Interviewer: How does a small helical protein grip a surface where charged, polar and greasy side chains lie together? That is the problem at this site on a DNA-binding NarL/FixJ family response regulator from Microbulbifer.

The target: MKIRVLIADSHPAFLRGVESAVQQEPDLTLASKTEEGTQAIREIRRLRPDICLVELELPKVNGLNIIASIAREGIASRTIILTGSAKNSTIQQAITAGAAGLLSKRDPLEKVCKAIRNAYNGLQILSENVQAELEKYQAKKSQNSVVTDIPLLSHLLTDREMQVLRCIARGISIAETARELHMSATTVKHHRQVIFSKLGVANAPAAVYTAMRENLLH

The starting minibinder, 87 residues long: SLKAEEDQAFLDEAEAVFDSAFDAYFEAKDNSDNQKLLDELADKWNKIAVMLITVRMKVNAGTLTDDDKKEFEDKEKEFLDVYKKLQ

A model of the two together, with the target as the first chain:
């Protein structure tokens, strides 16, 4: 069964390039393409694609609003943001909003297709340029004793969410986690979903891998 | 704590504001030909979305301030002011 992809980008030549790259892949199919954000939301609601590839600075309704709107609707689509800018504040906003990935528009198109597959499988995808900018932000904050308005990614998890994450990393069941942490199984399931969303992953193994990479586990 | 409960209540209200703005935008888009005001409304709605993301992040981190709450409320007011012009 093919991965159903929607593309929303205001730049016609880039849109055609991505469309062509997707169509050449036997496991991908183009469900829709559009050049502005209002139509993108309408098409996502109608078609419910697996993956949305969305320009951050999309005309009318932008990519961050699209991610927020998908979440509001309870739509299972995962969104990869394409950006011409690697500003750290933009990166943090997209990750916090629940983007499944961020790519630079300067990345080769074969990376776009790989990112689509990885996001479909529940991995958070950051291009090298985006990763480098995020690392600069973390290093700058470590040198600055006065914390600004935007916290580091490592502070996205609450104490209870960290406790649940440690249980995930130990490989213990939801029921055992509930008993150990003195919460209901329903509450554990809720914390797991919030952890996955905050880390930009879809499953427990990916959450543990991401948490190890982000130095949240020792 | 009382602060954590108050901040969560603010976030819940902010989510409801975004829901209302979503509905208001599409209603306005479907019922008006004033593209200039519709574009301005979309811009104000985008700003609500961005500030909602910031509020959510700060509530989860325990760092939400009264200035943050004021900024969100200002974005809501700006949206509503444009929306009223479309009525």
């Amino acid at each position: 069964m093919k991965i159903r992809v929607l593309i929303a980008d205001s730049h016609p030549a880039f849109l055609r390039g991505v469309e062509s790259a997707v169509q050449q892949e036997p496991d991908l199919t183009l469900a829709s393409k559009t050049e502005e954000g209002t139509q993108a939301i309408r098409e996502i609601r109608r078609l419910r694609p697996d993956i949305c590839l969305v320009e951050l600075e999309l005309p009318k309704v932008n990519g961050l609003n699209i991610i927020a709107s998908i979440a509001r609707e309870g739509i299972a689509s995962r969104t990869i943001i394409l950006t011409g800018s690697a500003k750290n504040s933009t990166i943090q906003q997209a990750i916090t909003a629940g983007a499944a990935g961020l790519l630079s528009k300067r990345d080769p198109l074969e990376k776009v297709c790989k990112a689509i597959r990885n996001a479909y499988n529940g991995l958070q995808i950051l291009s090298e340029n985006v990763q480098a900018e995020l690392e600069k932000y973390q290093a700058k904050k470590s040198q600055n004793s006065v914390v600004t308005d935007i916290p580091l990614l490592s502070h996205l998890l609450t104490d209870r969410e960290m406790q649940v994450l440690r249980c995930i990393a130990r490989g213990i069941s939801i029921a055992e986690t509930a008993r150990e942490l003195h919460m209901s199984a329903t509450t554990v399931k809720h914390h797991r979903q919030v952890i996955f969303s905050k880390l930009g992953v879809a499953n427990a193994p990916a959450a543990v891998y991401t948490a190890m990479r982000e130095n949240l586990l020792h | 704590s009382l602060k954590a409960e108050e901040d969560q209540a603010f976030l819940d209200e902010a989510e409801a504001v975004f829901d209302s703005a979503f509905d208001a935008y599409f209603e306005a888009k479907d019922n008006s030909d004033n593209q200039k005001l519709l574009d301005e409304l979309a811009d104000k709605w985008n700003k609500i979305a961005v500030m909602l993301i910031t509020v959510r992040m700060k509530v989860n981190a325990g760092t939400l301030t009264d200035d943050d709450k004021k900024e969100f409320e200002d974005k809501e007011k700006e949206f509503l002011d444009v929306y009223k012009k479309l009525q």

Designer: Its first helix brings aromatic rings and aspartates to an arginine-rich face of the target, while its second runs from the target's Lys60 loop toward Thr96. All structures and binding effects here come from a prediction model, not from experiments. Each candidate is compared with the baseline, the best design so far.

Interviewer: Which way does predicted affinity move with p.Phe26Met?

Designer: Sharply downward. The binder's Phe26, in helix 1, rests against target Thr38, Ile41 and Arg42. With methionine, no reliable binding arrangement emerges; a flexible chain may be a poor replacement for a broad, flat ring.

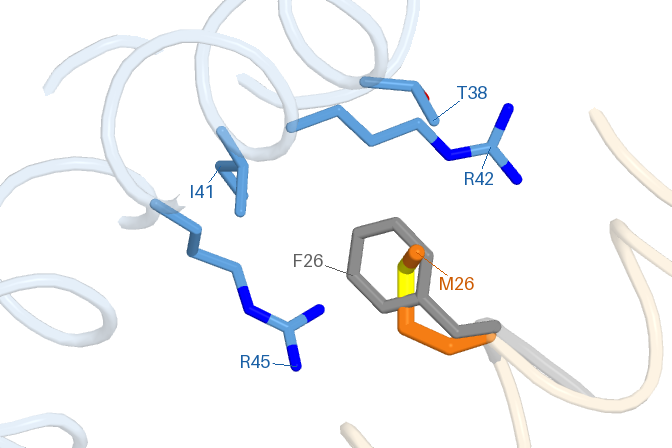
p.Phe26Met overlaid on the baseline pose near target Thr38, Ile41 and Arg42, with the old side chain gray, the new orange and target residues blue. Each close-up shows one of several predicted models, with close polar atoms joined by dashes; the discussion ignores those that don't recur across predictions.

Interviewer: Is predicted binding diminished with p.Ala49Asn?

Designer: Yes, diminished. The binder's Ala49, in helix 2, sits against target Asn65. The candidate cannot be placed with confidence, perhaps because asparagine needs more room than a methyl group.

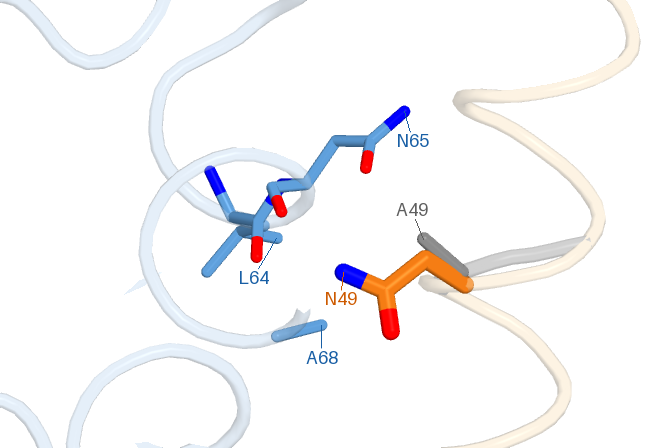
p.Ala49Asn overlaid near target Leu64, Asn65 and Ala68.

Interviewer: Is p.Phe22His + p.Trp45Phe a weaker or stronger partner?

Designer: Much stronger, the prediction suggests, and it becomes the baseline. In helix 1, Phe22 lies against target Ile41, Arg45, Ser69 and Arg72. Histidine keeps the packing with Ser69 and Arg72, and its polar ring hydrogen-bonds to both arginines. In helix 2, the smaller Phe45 retains tryptophan's contacts with target Val61 and Asn65 but loses Ile41. The binder's Lys29 also no longer sits near the like-charged target Lys60. Any of this could help, so neither substitution gets the credit alone.

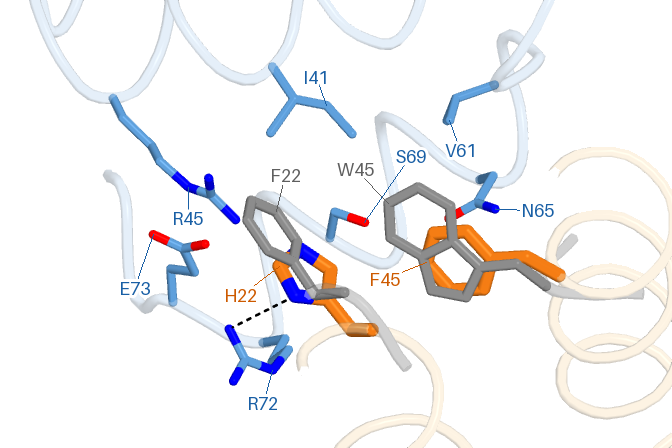
p.Phe22His + p.Trp45Phe with target Arg45, Val61, Asn65, Ser69 and Arg72.

Interviewer: Does p.Phe26His give the target a stronger partner than the baseline?

Designer: No, a far weaker one, by prediction. The binder's Phe26 now touches target Thr38, Ile41 and Arg45, and histidine leaves the complex uncertain. Aromaticity alone seems insufficient: this smaller, more polar ring probably covers the patch less well.

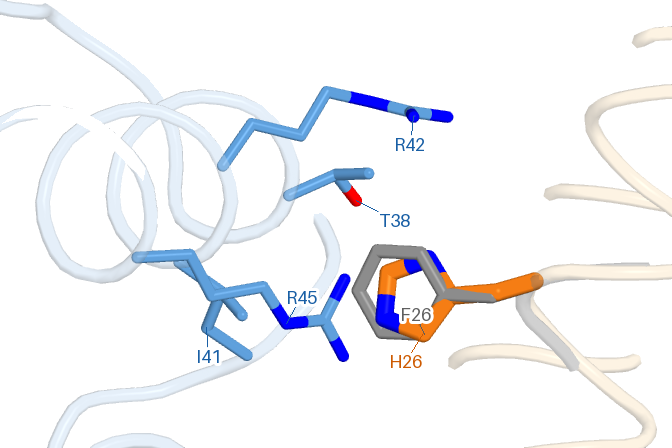
p.Phe26His overlaid near target Thr38, Ile41 and Arg45.

Interviewer: Claim: p.Ala42Leu and the baseline bind about equally. True or false?

Designer: False; the candidate is predicted to bind much worse. Ala42, in binder helix 2, lies against target Lys60. Leucine yields no dependable pose, plausibly because its branched chain crowds that loop.

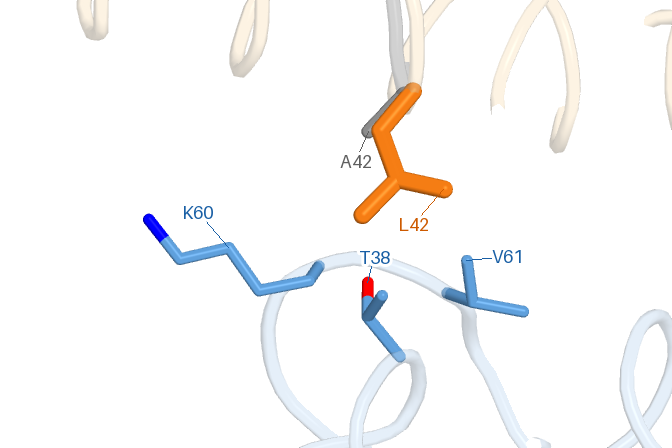
p.Ala42Leu overlaid near target Lys60 and Val61.

Interviewer: Where does modelled affinity go with p.Phe26Trp?

Designer: Upward, and the substitution is carried forward. Tryptophan keeps the contacts with target Thr38, Ile41 and Arg45 and adds Arg42. Its broad, electron-rich ring may suit the arginines while covering the isoleucine, which fits the losses with methionine and histidine. Elsewhere, binder His22 meets target Glu73 but loses its hydrogen bond to Arg45, binder Ile53 gains target Leu64, and binder Phe45 leaves target Val61.

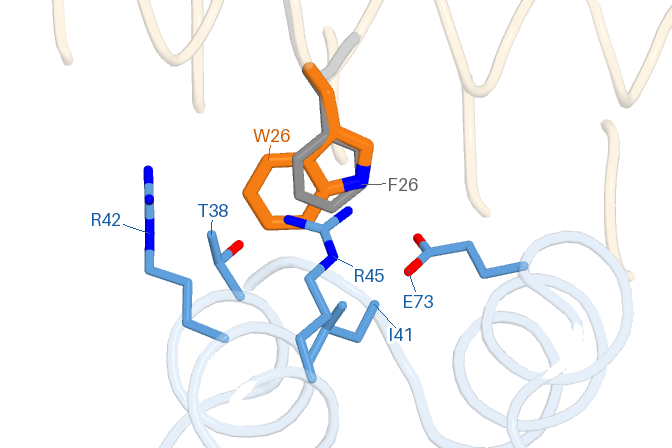
p.Phe26Trp with target Thr38, Ile41, Arg42 and Arg45, the old binder overlaid on the new pose.

Interviewer: Is binding diminished with p.Gln8Arg + p.Ile53Tyr?

Designer: Yes, greatly, in the prediction. Gln8, in binder helix 1, touches target Arg160, while Ile53, in helix 2, nestles among target Leu64, Gln93, Thr96 and Ala97. No trustworthy complex emerges. Arginine might repel Arg160 and tyrosine might be too bulky, but this candidate cannot separate the two.

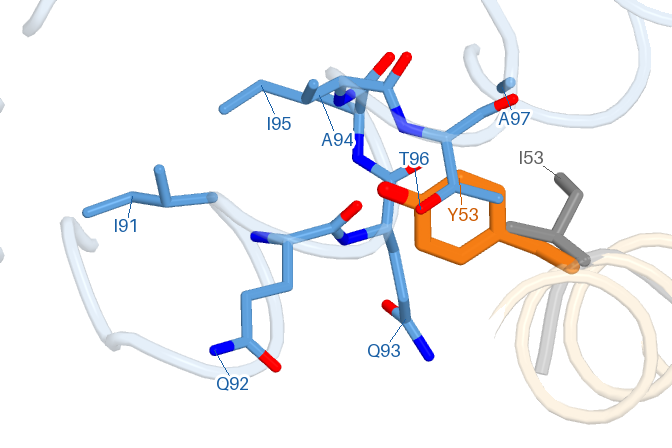
p.Ile53Tyr overlaid near target Gln93, Thr96 and Ala97.

Interviewer: Is p.Phe18Tyr + p.Asp19Thr a weaker or stronger partner?

Designer: Far weaker, it appears from the model. In helix 1, Phe18 leans on target Ala68, Ser69 and Arg72, and Asp19 forms a salt bridge with that arginine. The candidate's placement is unresolved; burying a hydroxyl, removing the negative charge, or both could be responsible.

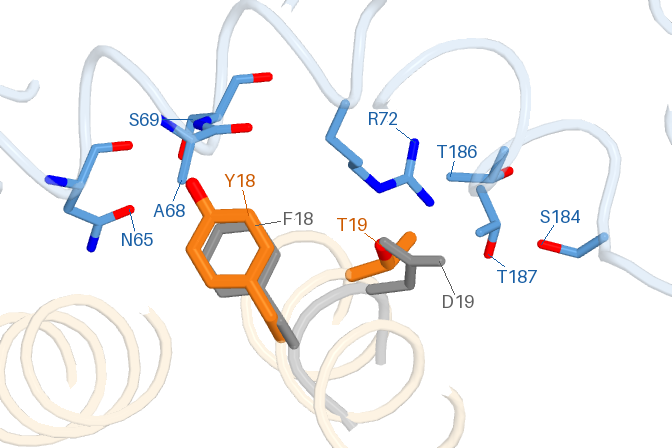
p.Phe18Tyr + p.Asp19Thr overlaid near target Ala68, Ser69 and Arg72.

Interviewer: Does p.Ile53Tyr alone make a stronger partner than the baseline?

Designer: No, a much weaker one is predicted, again without a reliable pose. Tyrosine is therefore damaging by itself, probably because its long, rigid ring cannot fit where isoleucine meets target Thr96 and Ala97. The effect of p.Gln8Arg remains unknown.

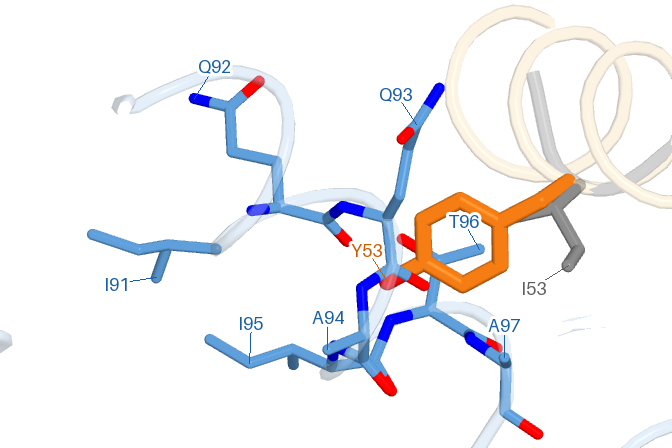
p.Ile53Tyr overlaid beside the target stretch from Ile91 to Ala97.

Interviewer: True or false: p.Asp39Glu + p.Arg56Pro binds about as well as the baseline?

Designer: False; computed binding is far worse. In binder helix 2, Asp39 pairs with target Lys60 and Arg56 touches target Thr96. The candidate has no convincing placement. Glutamate keeps the charge with a longer reach, whereas proline tends to disrupt helices, making it the likelier but unproven cause.

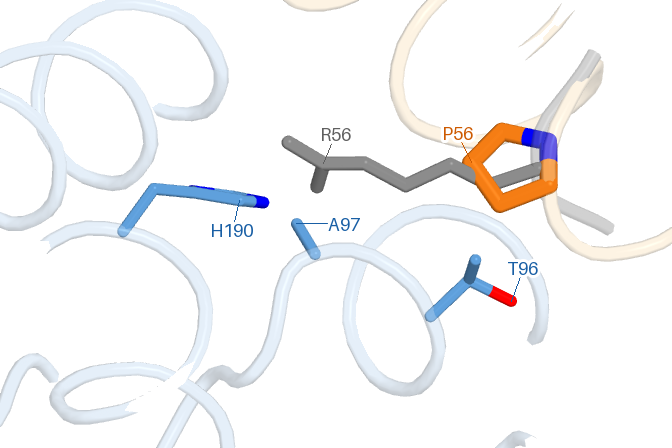
p.Arg56Pro overlaid near target Thr96 and Ala97.

Interviewer: Which direction does expected affinity take with p.Arg56Met?

Designer: Steeply downward, with the pose in doubt. Methionine is comfortable in helices, so backbone disruption need not explain losses at this position. Arginine's charge or reach may matter, though its contact with target Thr96 does not explain so large an effect.

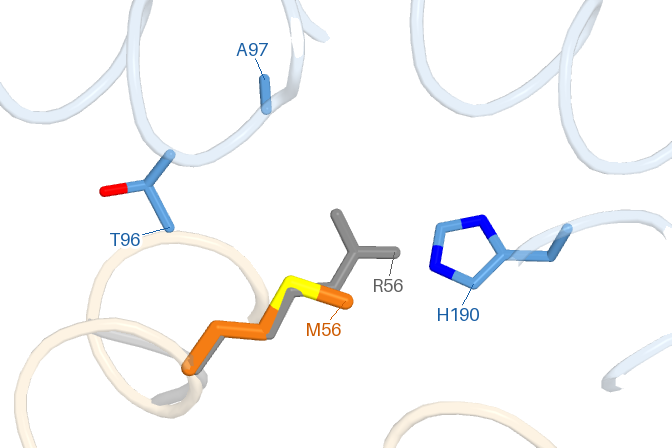
p.Arg56Met overlaid near target Thr96, Ala97 and His190.

Interviewer: Is binding diminished by p.Ala49Asn on the present baseline?

Designer: Yes, and this time the predicted loss is large. Binder Ala49 still meets target Asn65, and asparagine again leaves the arrangement uncertain. The substitutions carried forward apparently make this spot no more accommodating.

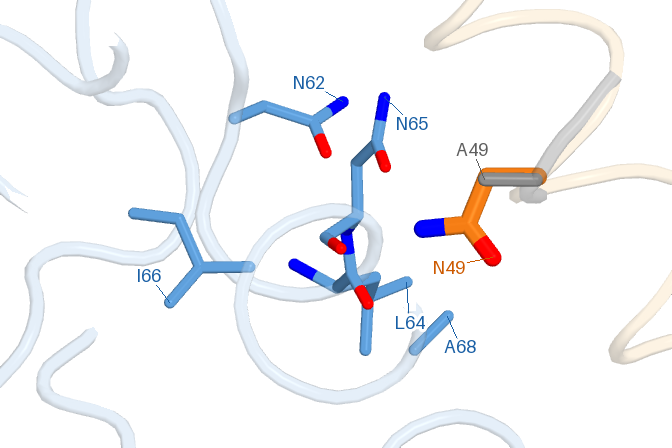
p.Ala49Asn overlaid near target Asn62, Leu64 and Asn65.

Interviewer: Is p.Asp30Gln weaker or stronger?

Designer: Much weaker, the model suggests. Asp30, in binder helix 1, makes a salt bridge with target Arg42. Glutamine can hydrogen-bond but has no charge, and losing that attraction may be why no clear binding mode emerges.

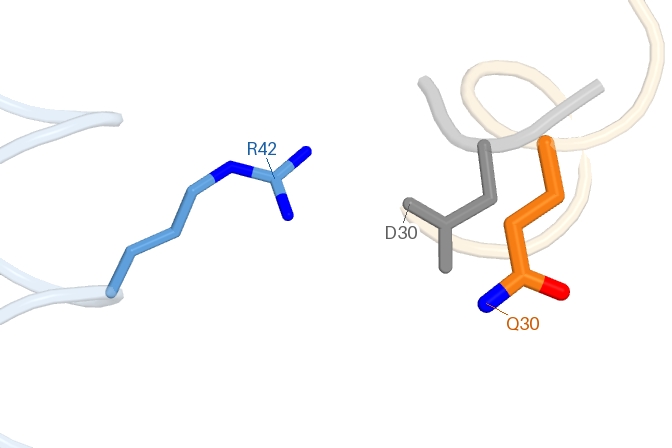
p.Asp30Gln overlaid beside target Arg42.

Interviewer: Does the target get a stronger partner with p.Asp23Ser + p.Asn46Glu?

Designer: No, a far weaker one in the prediction, with no settled pose. Serine removes the salt bridge from Asp23, in helix 1, to target Arg72. Asn46, in helix 2, hydrogen-bonds to the target backbone at Lys60 and Asn62 and also to Asn65; charged glutamate cannot donate hydrogen bonds as that amide does. Either change could be costly.

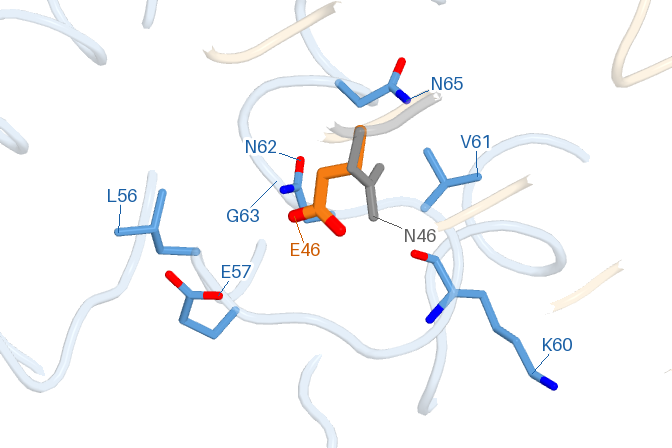
p.Asn46Glu overlaid near target Lys60, Asn62 and Asn65.

Interviewer: Claim: p.Ala49Gln and the baseline bind about equally. True or false?

Designer: False; it is expected to bind much worse, and its position on the target is unclear. Both amides fare poorly where alanine touches target Asn65, suggesting too little space or a penalty for burying polar groups.

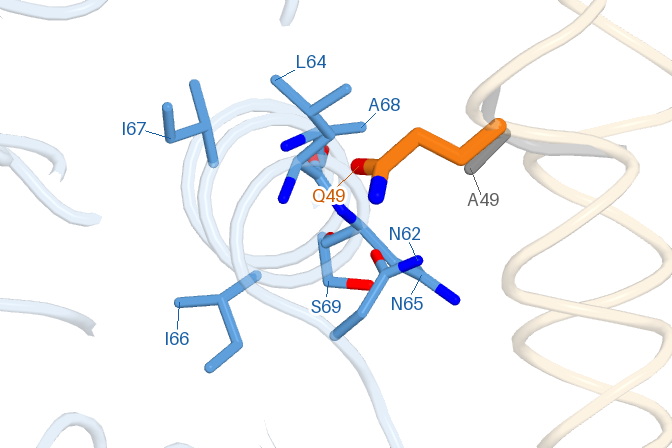
p.Ala49Gln overlaid near target Leu64, Asn65 and Ala68.

Interviewer: Which way does computed affinity move with p.Asp30Lys?

Designer: Far downward, with no credible complex. Lysine puts a positive charge where aspartate pairs with target Arg42. Repulsion may contribute, but neutral glutamine also does badly, so the missing salt bridge is the likelier shared cause.

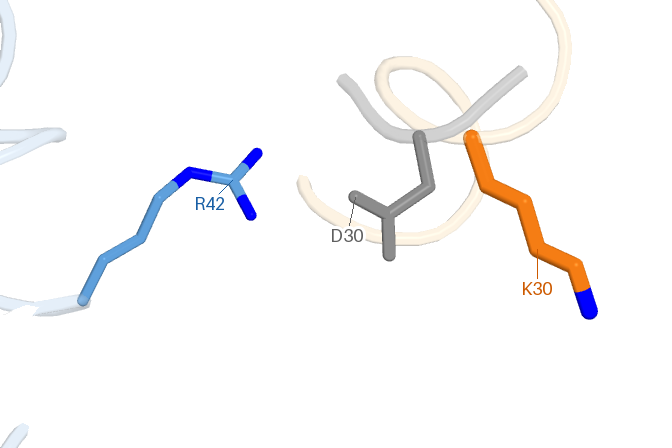
p.Asp30Lys overlaid beside target Arg42.

Interviewer: Is binding diminished with p.Lys29Val?

Designer: No; it is predicted to be greatly enhanced, and this becomes the baseline. Lys29, in helix 1, rests on target Thr38, whereas valine only grazes Thr38 and Arg42. Binder Met57 gains target Gln93, while binder Asp39 loses its contact and salt bridge with target Lys60. These contacts do not readily explain the gain. Removing a positive charge near a basic surface is one possibility.

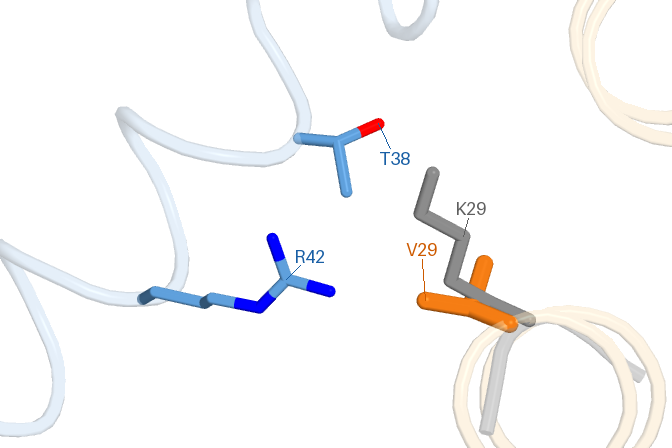
p.Lys29Val with target Thr38 and Arg42.

Interviewer: Is p.His22Trp a weaker or stronger partner?

Designer: Much weaker, by prediction. The binder's His22 touches target Ser69, Arg72 and Glu73, now hydrogen-bonding to Glu73. Tryptophan keeps those neighbours, bonds to Ser69 instead and reaches target Arg45, which binder Trp26 loses. Binder Val50 also picks up target Leu64. The larger ring may compete with Trp26 while giving up a useful hydrogen bond.

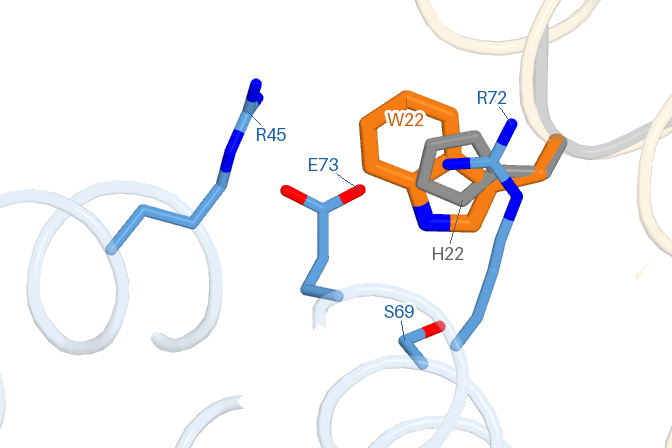
p.His22Trp with target Arg45, Ser69, Arg72 and Glu73, the old binder overlaid on the new pose.

Interviewer: Which design is best overall?

Designer: The one carrying p.Phe22His + p.Phe26Trp + p.Lys29Val + p.Trp45Phe. It is predicted to bind far better than the start, with a confidently modelled interface.

Its sequence: SLKAEEDQAFLDEAEAVFDSAHDAYWEAVDNSDNQKLLDELADKFNKIAVMLITVRMKVNAGTLTDDDKKEFEDKEKEFLDVYKKLQ

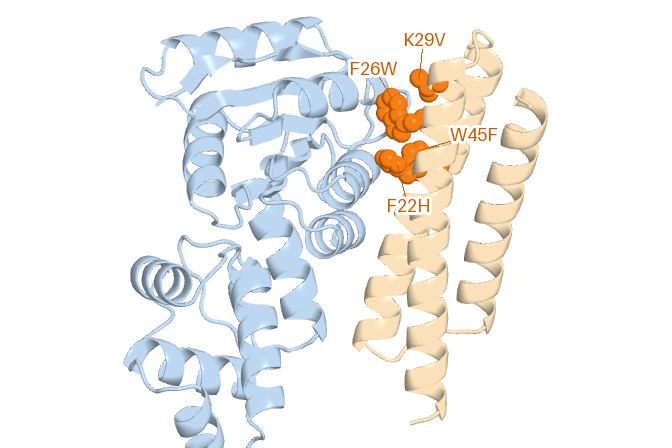
The whole final complex, with the target pale blue, the binder pale orange and side chains that differ from the start as orange spheres.

Interviewer: What does this target want from a binder?

Designer: On binder helix 1, the predictions favor a broad aromatic at 26, tryptophan over phenylalanine, against target Thr38, Ile41, Arg42 and Arg45. They favor aspartate at 30 opposite target Arg42, compact histidine over tryptophan at 22, and valine over lysine at 29. Binder Phe18, Asp19 and Asp23 surround target Arg72, though their individual importance is untested.

On helix 2, they favor small alanines at 42 and 49, aliphatic isoleucine at 53 and arginine at 56. The binder's Phe45 and hydrogen-bonding Asn46 have support only from paired substitutions, and its Asp39 salt bridge appears dispensable.

The predictions argue against methionine or histidine at 26, losing the negative charge at 30, replacing arginine with methionine at 56, and adding bulk beyond the final side chains at 22, 42, 49 or 53.